Designing a minibinder for a Lar family protein

The target is a bacterial restriction alleviation protein of the Lar family, or possibly one domain of it.

Target sequence: MTSTAQYELMYCPFCRCPAEMKAAHGLFGATCTDLTCPGYQMTLTFASPADAAAAWNRRGESVHSDDIAVDRFSAAMKAKLARKRAEGRGGWNDPASCHISTLARYLVEHVGKGDPVDVANFAMMLHQRGADNGVLPAALHVYMEPITFKEI

The 93-residue starting binder: GPPRRLTVTRRELRQLFDQYRKEPGKPLTIPVTDADTGEEQLAAVRVADARPASPRTLLVTLEITWPSGETILAAAIVPAYLGRPPDEESKFN

The predicted pose of the binder on its target:
Amino acid sequence: MTSTAQYELMYCPFCRCPAEMKAAHGLFGATCTDLTCPGYQMTLTFASPADAAAAWNRRGESVHSDDIAVDRFSAAMKAKLARKRAEGRGGWNDPASCHISTLARYLVEHVGKGDPVDVANFAMMLHQRGADNGVLPAALHVYMEPITFKEI
Amino acid sequence: GPPRRLTVTRRELRQLFDQYRKEPGKPLTIPVTDADTGEEQLAAVRVADARPASPRTLLVTLEITWPSGETILAAAIVPAYLGRPPDEESKFN
């Protein structure tokens, strides 16, 4: 036991190999143990092993579970759009061939079919097309509008 | 007396068409409103017939059976896209 155990090193954030503490000239730095990893080239800039370990263990942006869920849902959205392109569907981003009100109608009508990926894709299209806050309420109003049938 | 005017929503008509495609003879229980009196009753409703009226419209006939057992037919001209599944109607997704 040649050092105080006041720190722990997580595995390398790049390659997941073990890390080690290096010291020189009164400075400290945690580095990857794999010679081919970018993490092996980390510089020694900290005044204590604890500070070096804290910096090494700080993984950039914290990944919230919401972000993971959004990423997974985004992947599902992309896969659905790709399948539809393979079926020959497209043109939603061309105002000349696709009116914003049509996308809003499709969204509302697909709620009834229950596939949240379809609904999300139409919502994405509306957002990309710059739909204002009144577009979906108007489409919903039409969807709930009564249709009159005459007795025969 | 004048023929009754009866309403269902566009959403309900979509549901009726979905049922029509799956089991044409089987009704759904949905609210039906008399447009003149405002009275709403649950009734057994099915699409009895749907035919093109123009390139973009359908002539739709509903069979409506009231809790009393009375059955009537009622018709309307509606946009043709209501007769297609949303997935088939949408060219974008």

The site has two parts. Binder strands pair with the target's terminal stretch, I147 to I152, while the binder's tail lies across a helical surface bearing R105, Y106, H110 and F122, beside the loop around target R89. All structures and outcomes here are computed, and none has been measured. Each candidate adds substitutions to the baseline, the best design so far.

1. Is R5K+L73V+D87E predicted to bind better than the baseline, worse, or the same? About the same, so the starting design stays. The strand substitutions preserve contacts with target T148 and I152. In the tail, E87 trades a hydrogen bond to target H110 for a salt bridge with K113, perhaps an even exchange.

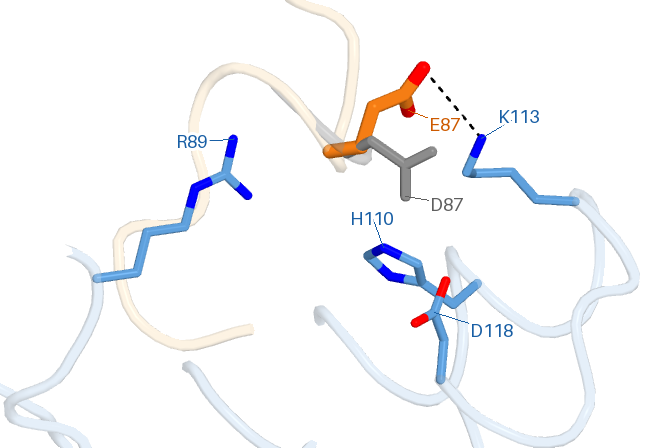
D87E near target R89, H110, K113 and D118, with the old side chain gray, the new one orange and target residues blue. Only one of the repeated predictions is pictured each time, with dashes for its possible hydrogen bonds; the discussion ignores those that don't recur across predictions.

2. What is the predicted binding outcome of Q41E+Y81E+E89R? A reduction, and the baseline stands. Binder position 41 lies outside the interface, but E81 loses the tyrosine's contact with target R105. Reversing the charge at binder position 89 removes a salt bridge to that same arginine and a hydrogen bond to Y106, plausibly loosening the tail.

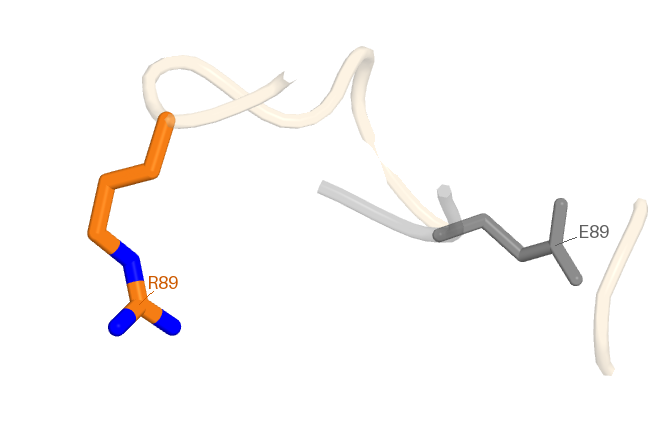
E89R, with the old binder laid onto the new pose and no target residue close enough to draw.

3. Is R4E+R14K+L62N predicted to bind worse than the baseline? Yes, so it is set aside. Binder E4 keeps its backbone pairing with target E151 but loses the salt bridge. K14 still pairs with target E109, while N62 puts a polar group against target F149's ring. The charge reversal and the lost hydrophobic character could both contribute.

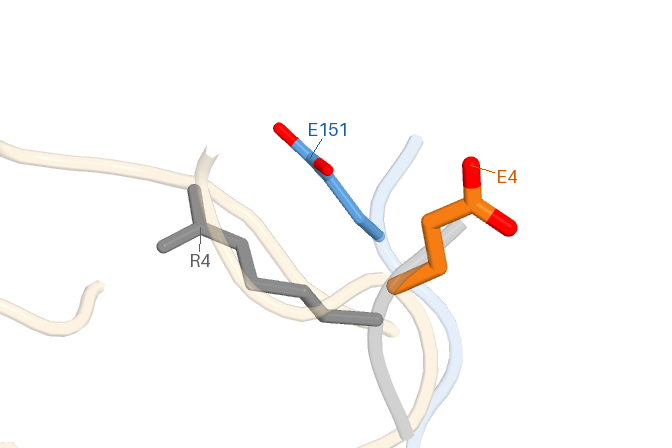
R4E beside target E151.

4. Imagine the baseline with T9L+A76F+S90E: how would its predicted affinity compare? It is lower, and nothing carries forward. Binder L9 shifts from target M144 to P146, F76 spreads across I147 to F149, and E90 forms salt bridges with target R89 and K113. Yet binder R11 loses its backbone bond to target Y143, so the added bulk may disturb the fit.

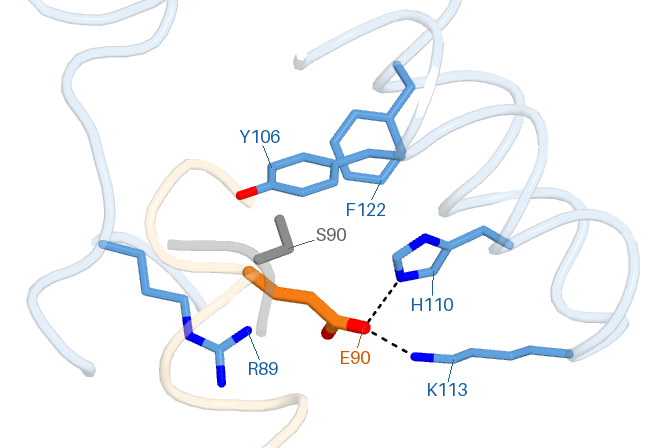
S90E among target R89, Y106, H110, K113 and F122.

5. If you tried T7A+P86V+S90D, what would you expect for binding? The prediction is an improvement, making this the new baseline. Binder A7 gives up most of threonine's contact with the target strand. However, V86 settles against target H110, and D90 hydrogen-bonds to H110 and reaches F122. A closer-fitting tail may explain the gain, though no substitution is tested alone.

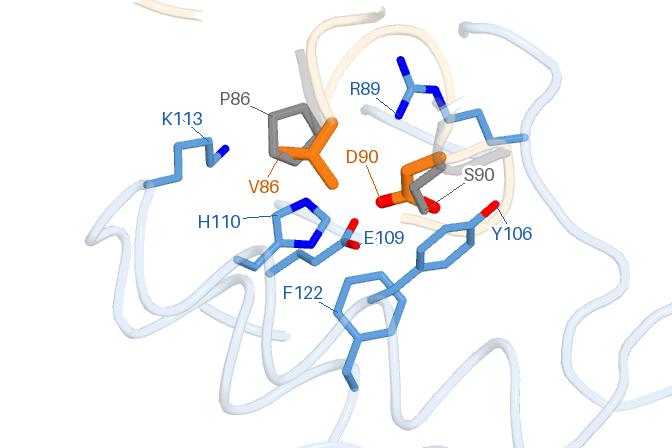
S90D and P86V near target R89, Y106, H110 and F122.

6. Would L6W+V8F+N93H be a step backward? No, it is a predicted step forward and becomes the baseline. Binder W6 adds a hydrogen bond to target E151, and F8 lays an aromatic ring against F149, both retaining their backbone pairing. At the tail's tip, H93 keeps a hydrogen bond to target N121 and extends to L81. Histidine's polar ring may suit this partly hydrophobic, partly polar pocket.

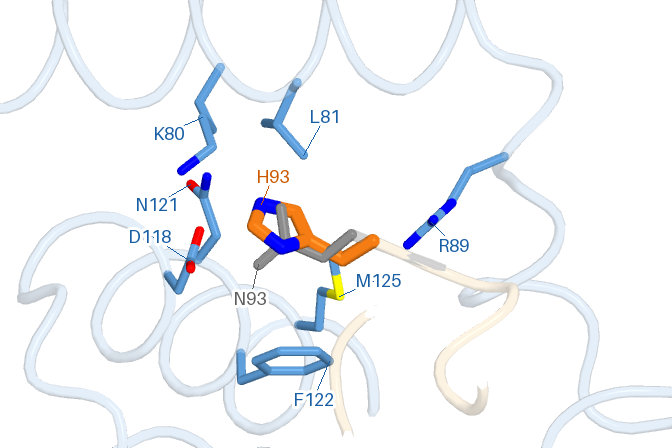
N93H among target L81, D118, N121, F122 and M125.

7. Does L62M+D90K+H93F leave predicted binding better, worse, or the same? Worse, so the baseline holds. Binder M62 still meets target F149, but K90 brings positive charge near target K84, R89 and K113. F93 fills the tip's pocket yet cannot make histidine's hydrogen bond to target N121. Either the repulsion or the missing bond could be costly.

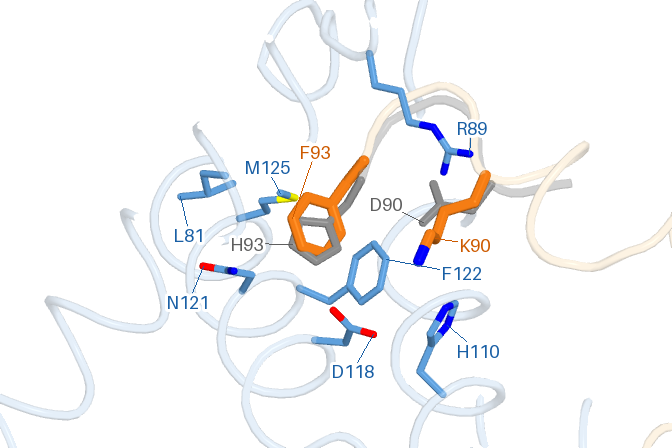
H93F and D90K near target R89, H110, N121 and F122.

8. What happens to modelled binding with W6L+Y81E+H93N? It falls, and the candidate is dropped. The two reversions remove the tryptophan's hydrogen bond to target E151 and the histidine's reach to L81. Binder E81 only grazes target R105. This fits a benefit from the larger rings without showing which matters most.

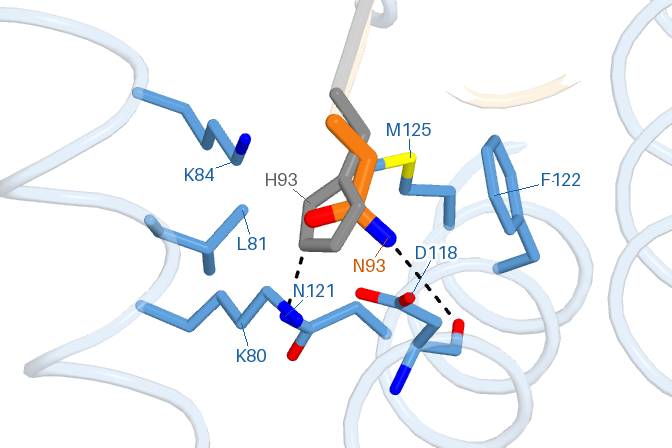
H93N among target L81, D118, N121 and F122.

9. Is W6F+Y81G+H93D expected to bind worse than the baseline? Yes, far worse, and it is discarded. Binder F6 cannot donate a side-chain hydrogen bond to target E151, and G81 has no side chain to offer R105. D93 leaves the pocket altogether, perhaps because its negative charge is unwelcome beside target D118.

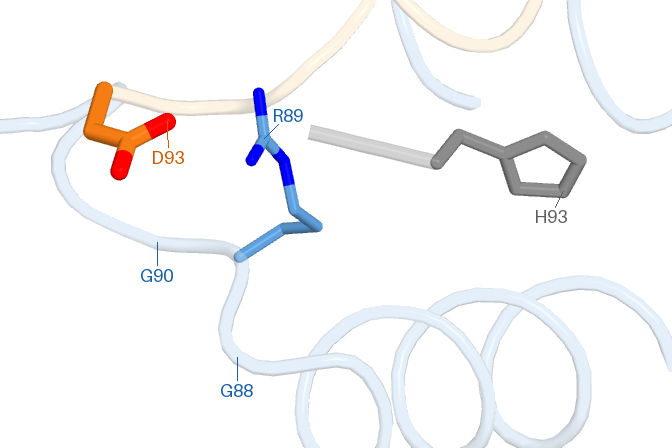
H93D near target G88, R89 and G90, with the old binder laid onto the new pose.

10. Picture a version differing only by D18E+E89D+D90S: how does its computed affinity compare? It is higher, and this becomes the baseline. Binder position 18 stays clear of the target, the shorter D89 keeps the salt bridge to target R105, and S90 gives up contact with H110 and F122. Meanwhile binder H93 gains contact with target K80 and K84 and a hydrogen bond to D118. Smaller neighbours may let the tip seat better, and aspartate at 90 is evidently dispensable.

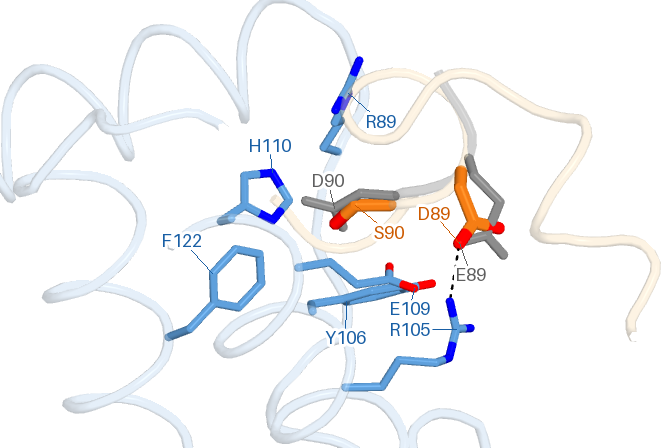
D90S and E89D near target R89, R105, Y106 and H110.

11. What would you anticipate for binding from F8Y+A35V+I72V? A predicted decline, leaving the baseline in place. Binder Y8 keeps phenylalanine's contacts with target I147 and F149, V35 only brushes T148, and the shorter V72 largely withdraws from E151. The added hydroxyl may suit its hydrophobic surroundings poorly, but the contacts give no clear explanation.

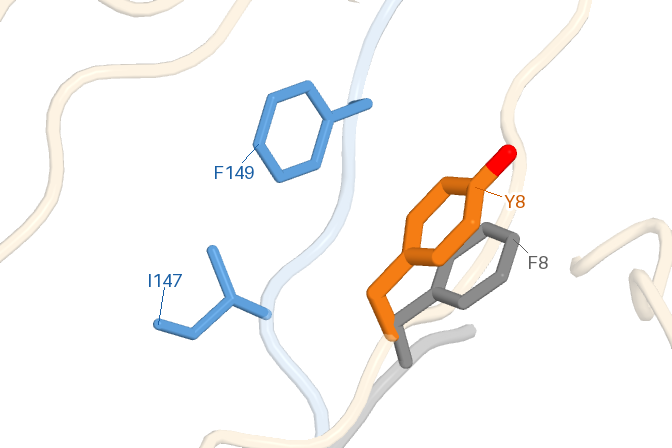
F8Y beside target I147 and F149.

12. Would R5W+A76I+H93Q set the binder back? Yes, predicted binding worsens greatly, so none is kept. Binder W5 and I76 touch more of the target strand, but R4 loses its salt bridge to target E151. Q93 still hydrogen-bonds to target D118 while losing K80, L81 and K84, suggesting that polarity alone cannot replace the ring.

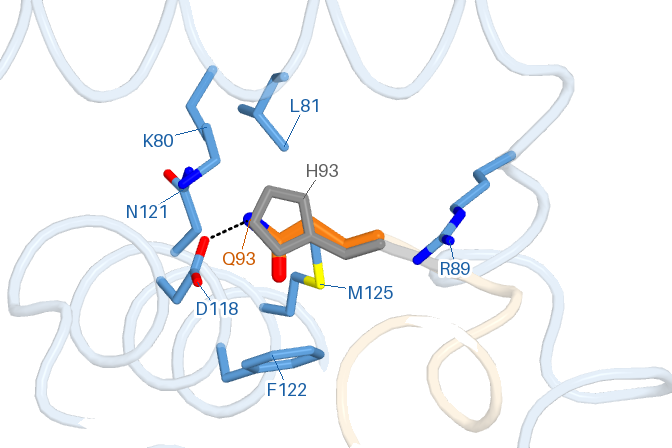
H93Q among target K80, L81, D118, N121 and F122.

13. Is R4V+R11L+H93V better, worse, or the same for predicted binding? Far worse, and the baseline remains. Binder V4 loses the salt bridge to target E151, while L11 loses the backbone bond to Y143 and contact with M144. V93 still touches target F122 and M125 but cannot hydrogen-bond to D118 or N121. These hydrophobic replacements probably sacrifice too much polar anchoring.

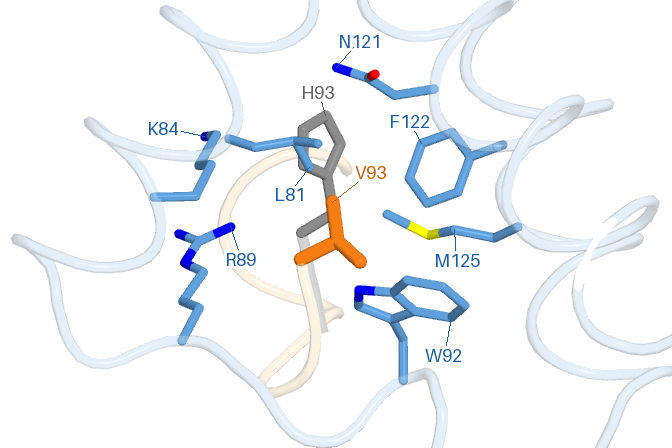
H93V near target R89, W92, N121, F122 and M125.

14. What binding outcome is computed for I72L+D87L+K91R? A large reduction, so the baseline is unchanged. Binder L72 still meets target E151 and R91 gains contact with Y106, but L87 loses the backbone-mediated hydrogen bond to target R89. Binder R10 and R11 also lose their backbone bonds to target Y143, hinting at a wider shift in pose.

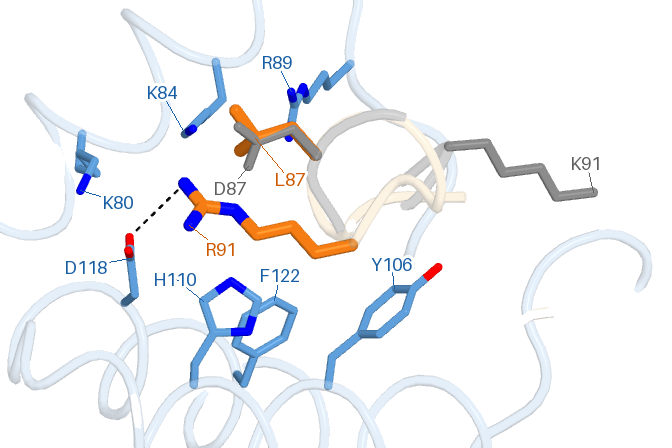
K91R and D87L near target R89, Y106, H110 and D118, with the old binder laid onto the new pose.

15. Does Q41R+Y81E+V86I bind worse than the baseline in the model? Yes, far worse, and it is not retained. Binder R41 stays off the target, and I86 keeps contact with target H110 but loses K113. E81 now forms a salt bridge with target R105, yet the backbone bonds to Y143 disappear. Every candidate replacing binder Y81 fares worse, suggesting that the ring matters, although other substitutions always accompany its loss.

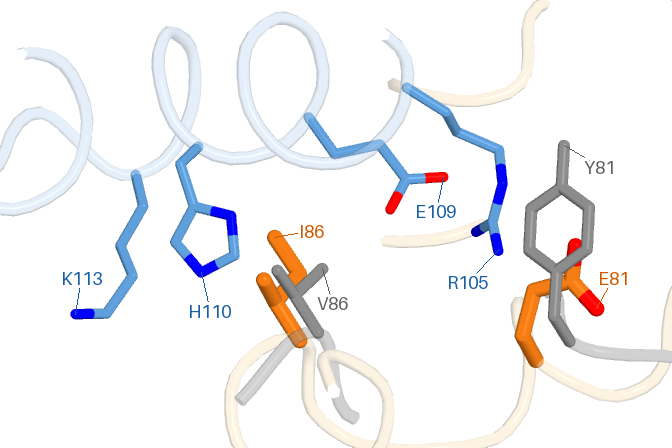
V86I and Y81E near target R105, E109, H110 and K113.

The best design is candidate 10, predicted to bind far better than the start, with a confidently modelled interface. It carries L6W+T7A+V8F+D18E+P86V+E89D+N93H, while position 90 has returned to serine.

Final sequence: GPPRRWAFTRRELRQLFEQYRKEPGKPLTIPVTDADTGEEQLAAVRVADARPASPRTLLVTLEITWPSGETILAAAIVPAYLGRPVDEDSKFH

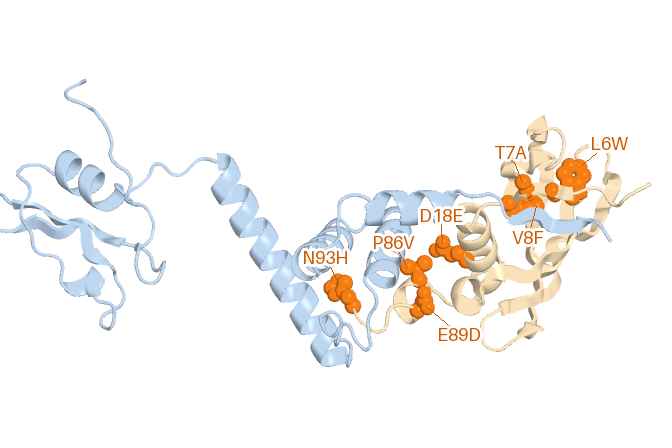
The final complex, with the target pale blue, the binder pale orange and side chains that differ from the start as orange spheres.

Along the target's terminal strand, the predictions favor backbone pairing from binder positions 4, 6, 8, 73 and 75, with hydrophobic side chains such as F8, L13, V60 and L62 around target F149. They favor arginine at 4 and tryptophan at 6 to engage target E151, and intact backbone bonds from binder R10 and R11 to target Y143.

In the binder's tail, they favor tyrosine at 81 and a short acid at 89 facing target R105, valine at 86 against H110, an acid at 87, a small residue at 90, and F92 among target W92 and Y106. Position 93 does best with histidine, which combines ring contact with hydrogen bonds to target D118 and N121.

Since substitutions always come in groups, the warnings are inferences too: avoid acids at binder positions 4, 81 and 93, positive charge at 89 or 90, hydrophobic replacements for polar anchors, and extra bulk at 76, whose added contacts bring no predicted gain.